The starting design was a nanobody of 119 residues, modelled against a proteophosphoglycan from Alphaproteobacteria, with all three CDR loops and part of its framework resting on the target. Numbering runs sequentially along each chain and follows no antibody scheme.

The target, possibly a single domain of the protein: MHITRDGTWHYRGSPIGRKSIVKLFSTVLKLDSEGQYWLETPVERGRIDVEDVPFTAVELDVTGQGRNQRLIFRTNLDEVVTAGPEHSLRVAFDESSGEPSPYVHLRDGLEALLTRAVYYQLAELTVDNPDTGLLGVWSDGVFFALEADEGLVRT

The starting nanobody: EVQLVESGGGLVKPGGSLRLSCAASGFTVSEYIMFWFRQAPGKEREFVSAIAPSGSTEYADSVKGRFTISRDNAKNSLYLQMNSLRAEDTAVYYCVTFKLHEGEWRFYWGQGTLVTVSS

Backbone model:
Amino acid sequence: MHITRDGTWHYRGSPIGRKSIVKLFSTVLKLDSEGQYWLETPVERGRIDVEDVPFTAVELDVTGQGRNQRLIFRTNLDEVVTAGPEHSLRVAFDESSGEPSPYVHLRDGLEALLTRAVYYQLAELTVDNPDTGLLGVWSDGVFFALEADEGLVRT
Amino acid sequence: EVQLVESGGGLVKPGGSLRLSCAASGFTVSEYIMFWFRQAPGKEREFVSAIAPSGSTEYADSVKGRFTISRDNAKNSLYLQMNSLRAEDTAVYYCVTFKLHEGEWRFYWGQGTLVTVSS
Repeated sequence: MHITRDGTWHYRGSPIGRKSIVKLFSTVLKLDSEGQYWLETPVERGRIDVEDVPFTAVELDVTGQGRNQRLIFRTNLDEVVTAGPEHSLRVAFDESSGEPSPYVHLRDGLEALLTRAVYYQLAELTVDNPDTGLLGVWSDGVFFALEADEGLVRT
Repeated sequence: EVQLVESGGGLVKPGGSLRLSCAASGFTVSEYIMFWFRQAPGKEREFVSAIAPSGSTEYADSVKGRFTISRDNAKNSLYLQMNSLRAEDTAVYYCVTFKLHEGEWRFYWGQGTLVTVSS
């Protein structure tokens, strides 16, 4: 059993095409402190392979403006979260290409990878943080940087 | 040994109701994700409904509001209440569970029970 980077679940090399089945599996999906993924029921626990993260964020709804802005993400399995104090937004950068991979936290360390379309929509909302000089976005009173913070201070 | 035995299939007119049962042995139904699948003649198996150990339920869009999955822990059994049956519900219905076997996740299938919806 494995989950590809697009959030598709596979059983013995074939995709599980039914969202309702995958939704149920996602309710028993766990991430441990060593970064390994498990399906865990009351009586058994078995490893599964996850290529990157187990979900994708496929829609973004934006409400409010400025520091009152709320970034509302919907996953491929119809979970809805607002980026903010309970659901962080982060961007990882590939060491060789510099290609960004943006993630939103869902629950218990589980994350969703933003689709390219959602990421482009998010990038249109980018502003400068006057305190850090980094480019990023506000959501639910929290600023999330969308560029690498390697000690760069913008004036 | 895991066994799943379905019953309660039969011939019913459109708009009618049936209750399918699945007697499970070799495991406790309430501790596993339990499923109903179906397969119409000449078609692929399709998902119908599921219930997780937590009691959370899922349904295929085609059966929402008409079918209800439930379980009885004392009888170690899974049920599917099927109301407002339609011709397109005609299929062999399978009770299914998902369990770990020697480090690998596997689906376990019953033999099936035939439901025919015909006027």

The binder's I33, F35, F37, F47, A50 and E58 covered a target helix bearing S20, I21, K23, L24 and F25. Binder residues E31, Y32 and P53 lay around the target's P42–V43 loop, while CDR3 spanned the target's strand residues L39, E44 and G46 and reached its M1, Y11 and F25. All structures and outcomes here were computed, and none was confirmed by experiment. Each step was compared with the template, the best design up to that point.

The first step combined T57D and F98I. In CDR2, T57 had no lasting contact, while F98 in CDR3 lay against target M1, F25 and L39. By the model, the variant was about as likely to bind, and the template stayed. I98 kept only target F25, but binder W105 picked up target M1 and Y11, which may have compensated.

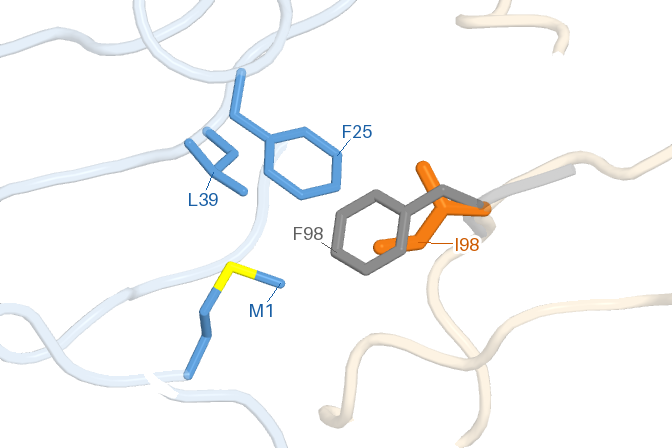
F98I beside target M1, F25 and L39, with the old side chain in gray, the new one in orange and target residues in blue. Each close-up shows one of several predicted models, with close polar atoms joined by dashes; some don't hold up in repeat predictions, and the text doesn't count them.

W105I replaced a CDR3 tryptophan that rested on target L39, E44 and G46 and hydrogen-bonded to the G46 backbone. The model found this design far less likely to bind, and it was dropped. I105 could not be placed with confidence. Isoleucine has neither a broad ring nor a side-chain hydrogen-bond donor, and either loss could have mattered.

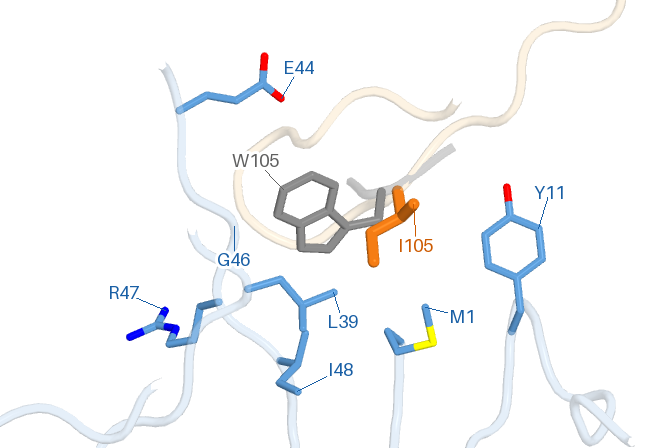
W105I among target residues including L39, E44 and G46.

I33G removed a CDR1 side chain that touched target F25. The predicted chance of binding hardly moved, so the template was retained. Glycine made no stable contact, and binder E58 lost its packing against target S20 and K23. Binder F35, F98 and F107 also covered target F25, perhaps making I33 dispensable.

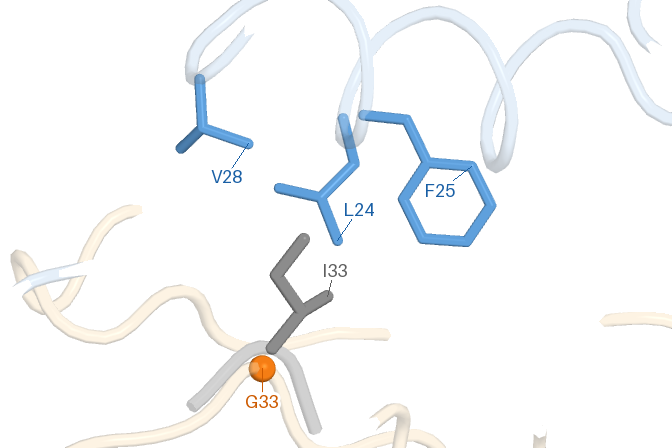
I33G near target L24, F25 and V28.

The next step paired L100Y with W105L in CDR3. L100 had touched target G46 and made a backbone hydrogen bond to E44, on the same strand that binder W105 gripped. The pair was far less likely to bind, by the model, and was discarded. Y100 kept the bond and spread over target L39, E44, R45 and G46, while L105 shifted to target M1 and Y11. This step alone could not divide the loss between the mutations.

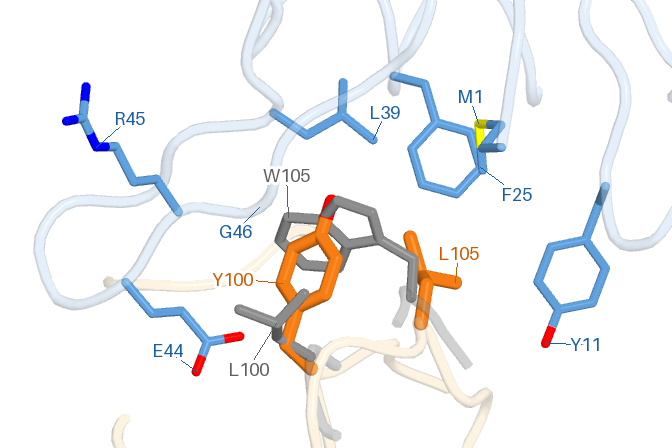
L100Y and W105L with target M1, Y11, F25, L39 and E44 to G46.

Y59N and L100H came together. Y59 in CDR2 had a backbone hydrogen bond to target S20, and L100 had its contacts with target E44 and G46. Binding was predicted to be about equally likely, leaving the template in place. N59 only grazed target S20, whereas H100 preserved both of leucine's contacts. A backbone bond needs no particular side chain, which may explain the tolerance at position 100.

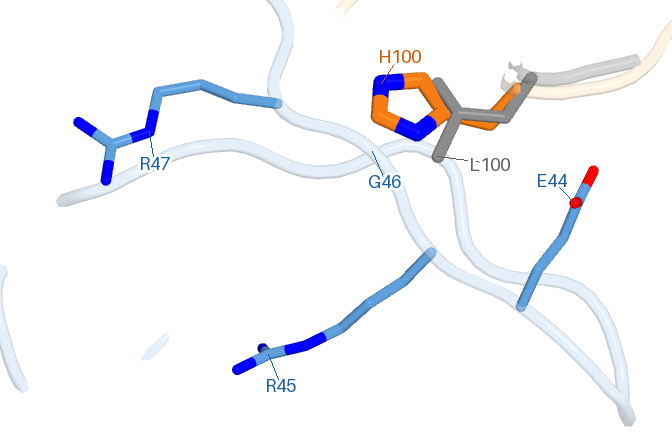
L100H alongside target E44, R45, G46 and R47.

Y59N was then made alone, at the residue bonded to target S20. The model judged it neither more nor less likely to bind, and it was not kept. Contact with target S20 again became marginal, suggesting that the bond contributed little.

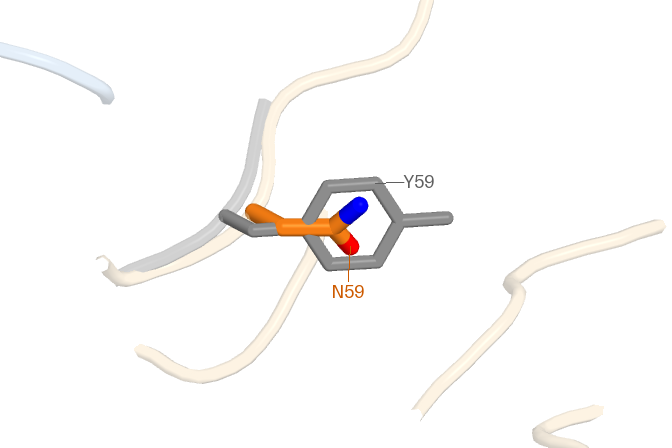
Y59N, with no target residue near enough to draw.

Y59L put a hydrophobic side chain at the same position by target S20. The modelled likelihood of binding held level, and the template remained. Leucine also just brushed that serine. With polar and nonpolar replacements both tolerated, the tyrosine ring appeared unimportant.

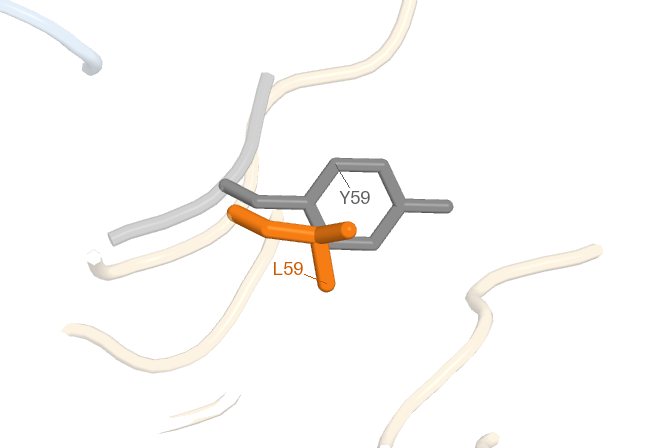
Y59L, with no target residue within drawing range.

W105L, on its own, replaced the ring lying over target L39, E44 and G46. According to the model, the result was far less likely to bind, and it was set aside. L105 left the strands for target M1 and Y11, making a backbone hydrogen bond to the latter, and binder F35 lost target I21 and F25. This mutation was therefore enough to produce a loss like that seen alongside L100Y, probably by releasing the hold on the strands.

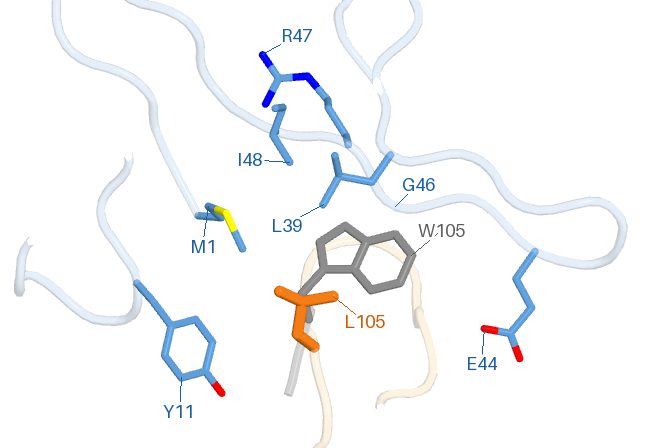
W105L amid target residues including M1, Y11, L39 and G46.

R106Q neutralized a CDR3 arginine that sat close to another positive charge, target R12. The design was about as likely to bind in the prediction and was not adopted. Q106 made only glancing contact with target Y11 and R12. Any repulsion had presumably been mild, as it can be when water screens the charges.

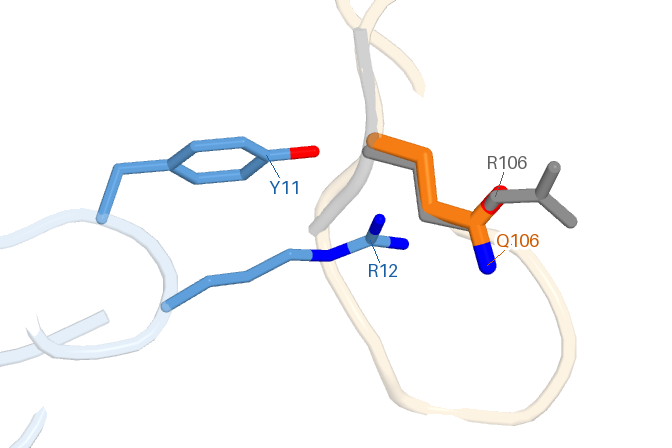
R106Q next to target Y11 and R12.

F98M and W105M exchanged two CDR3 aromatics for flexible chains. F98 had touched target M1, F25 and L39, and W105 target L39, E44 and G46. The model rated the pair less likely to bind, so the template stood. M98 retained only target F25, and M105 only target L39. The lost bond to target G46 fitted the earlier pattern, although neither methionine was tested alone.

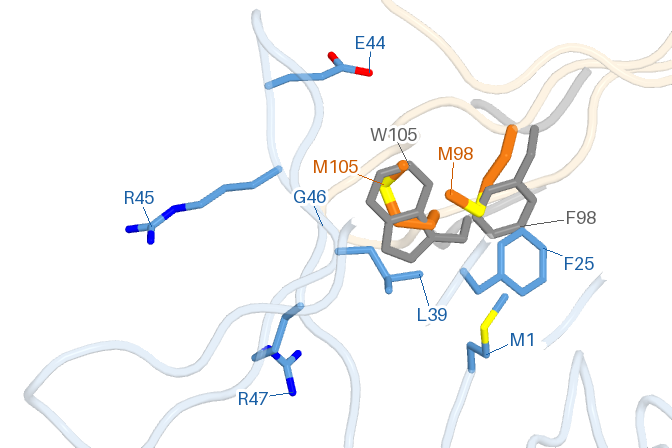
F98M and W105M with target residues including M1, F25, L39 and G46.

Another step joined T57F, at a CDR2 position without a steady partner, to W105L, at the tryptophan on the target's strands. This variant was less likely to bind, by the model, and was not carried forward. F57 found no partner either, and L105 settled against target M1, Y11 and F25. The drop was smaller than with W105L alone, for reasons the contacts did not make clear.

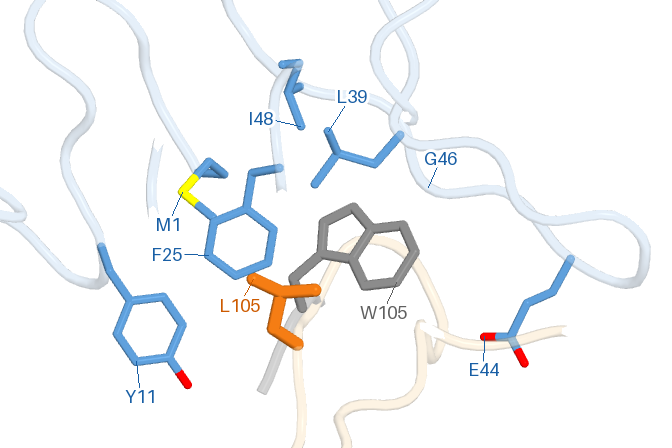
W105L near target residues including M1, Y11, F25 and L39.

W105Y changed the residue covering target L39, E44 and G46 to tyrosine. The model made this design more likely to bind, and it became the template. Y105 lay against target L39 and G46, hydrogen-bonded to the backbones of both, and made a backbone bond to target Y11. Leucine had also bonded to Y11, so that contact was an unlikely explanation by itself. More plausibly, the site favored a flat ring with a polar group able to reach the strand backbone, which tryptophan and tyrosine offer and isoleucine, leucine and methionine lack.

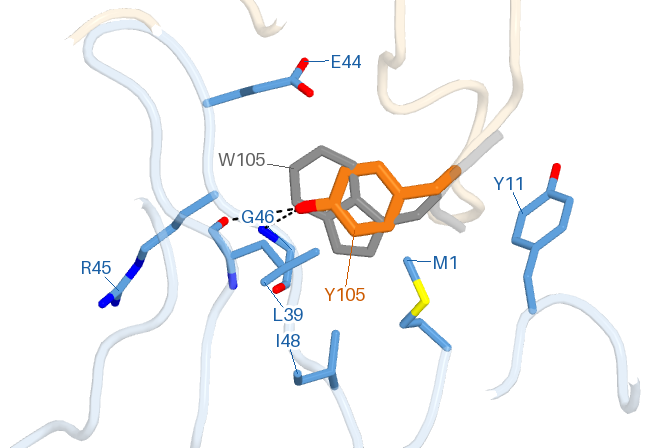
W105Y among target residues including Y11, L39, E44 and G46.

On this template, P53K altered a CDR2 proline nestled against target T41 and P42. Binding became less likely in the model, and proline was kept. K53 made no persistent contact, and binder E31 lost a backbone bond to target T41 that had appeared with W105Y. The compact, rigid proline may have both fitted the target's loop and steadied CDR2.

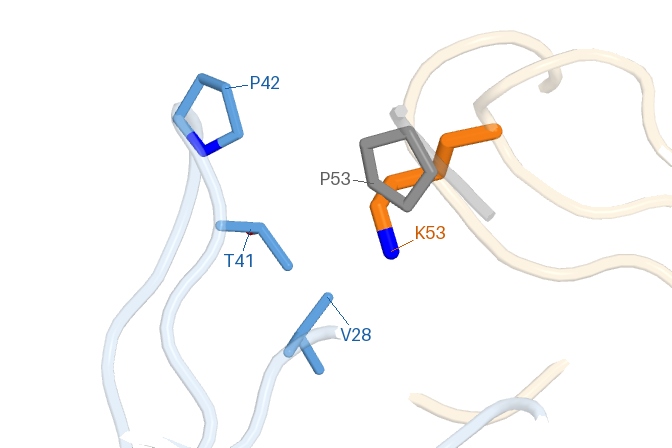
P53K beside target V28, T41 and P42.

R106K swapped one positive side chain for another near target R12. The predicted odds of binding were essentially unchanged, as was the template. Like glutamine, lysine only skimmed target Y11 and R12, so charge seemed to matter little here.

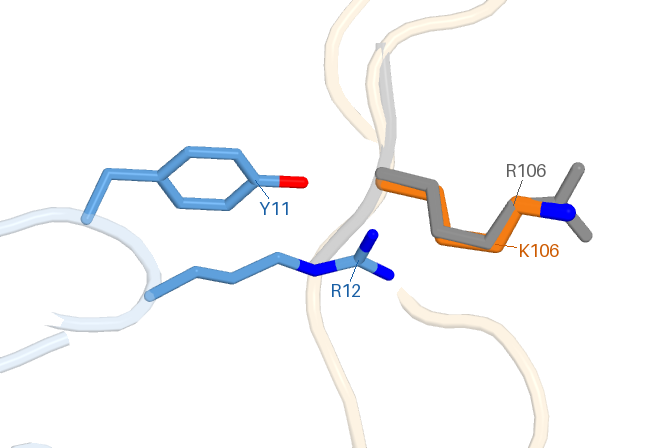
R106K next to target Y11 and R12.

E31L and S56Y were made together. E31 in CDR1 had touched target V43 and made the backbone bond to T41, while S56 in CDR2 scarcely reached target L24 and T27. The pair was more likely to bind, by the model, and both mutations entered the template. L31 rested on target P42 and V43, Y56 covered target L24 and T27, and binder E58 gained a hydrogen bond to target S20. Both new side chains plausibly buried more nonpolar surface, but their separate contributions were unknown.

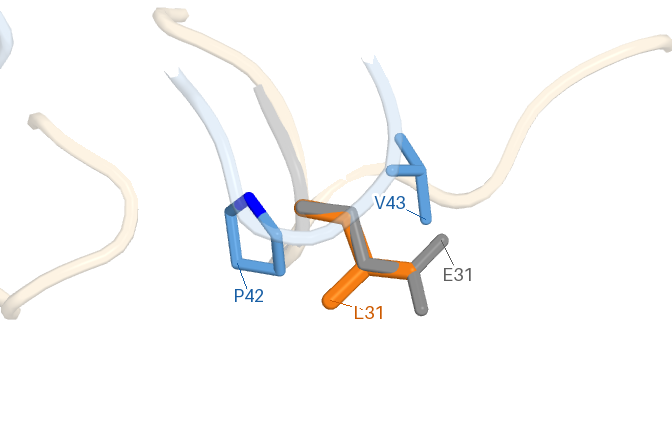
E31L beside target P42 and V43.

A52Y enlarged a CDR2 alanine that sat against target L24. The model judged the variant far less likely to bind, and alanine stayed. Y52 still touched target L24 and added hydrogen bonds to its backbone and to target T27. However, binder L31, I33 and A50 lost target P42, F25 and L24, respectively. The bulky ring probably wedged the surfaces apart, costing more than its new bonds returned.

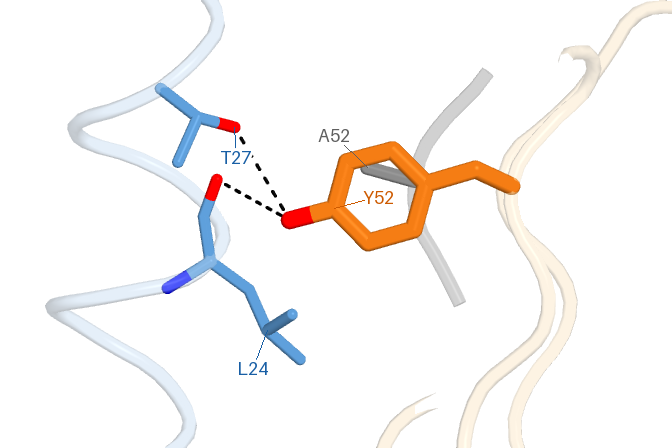
A52Y with target L24 and T27.

Y32N shortened a CDR1 residue that leaned on target V43 and E44. This design was predicted to be more likely to bind and became the template. N32 itself hardly met target V43, but binder K99 formed a salt bridge with target E44, and binder I33 and F35 gained target T41 and I21, respectively. Meanwhile, binder E58 lost target L24 and binder F107 lost target F25. Removing the ring may have opened room for the salt bridge, so the benefit appeared to be indirect.

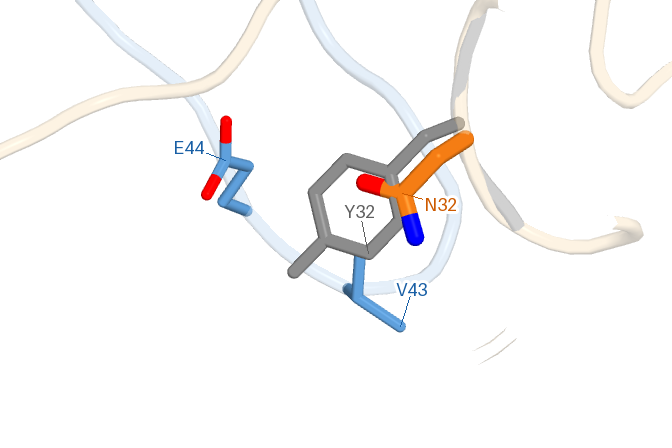
Y32N near target V43 and E44.

The best design of the series carried E31L, Y32N, S56Y and W105Y. By the model, it was far more likely to bind than the start, and its interface was predicted with confidence.

Its sequence: EVQLVESGGGLVKPGGSLRLSCAASGFTVSLNIMFWFRQAPGKEREFVSAIAPSGYTEYADSVKGRFTISRDNAKNSLYLQMNSLRAEDTAVYYCVTFKLHEGEYRFYWGQGTLVTVSS

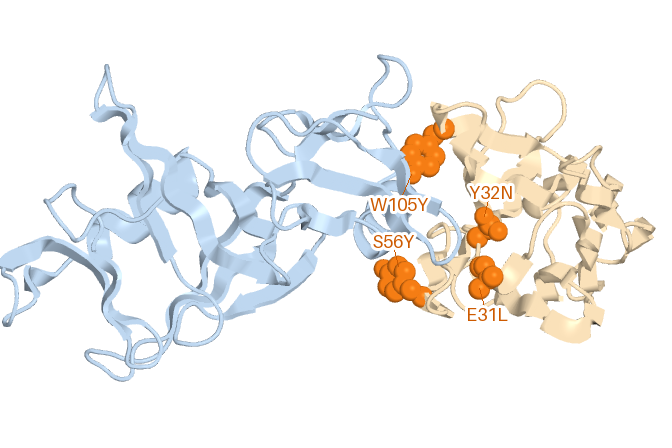
The whole final complex, with the target in pale blue, the binder in pale orange and the side chains from E31L, Y32N, S56Y and W105Y as orange spheres.

Against this target, the predictions most clearly favored an aromatic, hydrogen-bonding side chain at binder position 105, facing target L39 and G46, with tyrosine ahead of tryptophan. In the best design, binder I33, F35, F37, F47, A50, A52 and F98 formed a hydrophobic cover over the target helix at I21, L24 and F25. The model also preferred proline at 53, leucine at 31 together with tyrosine at 56, and the smaller asparagine at 32, with binder K99 pairing with target E44. Binder positions 59 and 106 tolerated the replacements tried, as did 33 in the starting design. The changes to avoid, by these predictions, were nonaromatic side chains at 105, lysine at 53 and a bulky ring at 52, even one that added hydrogen bonds.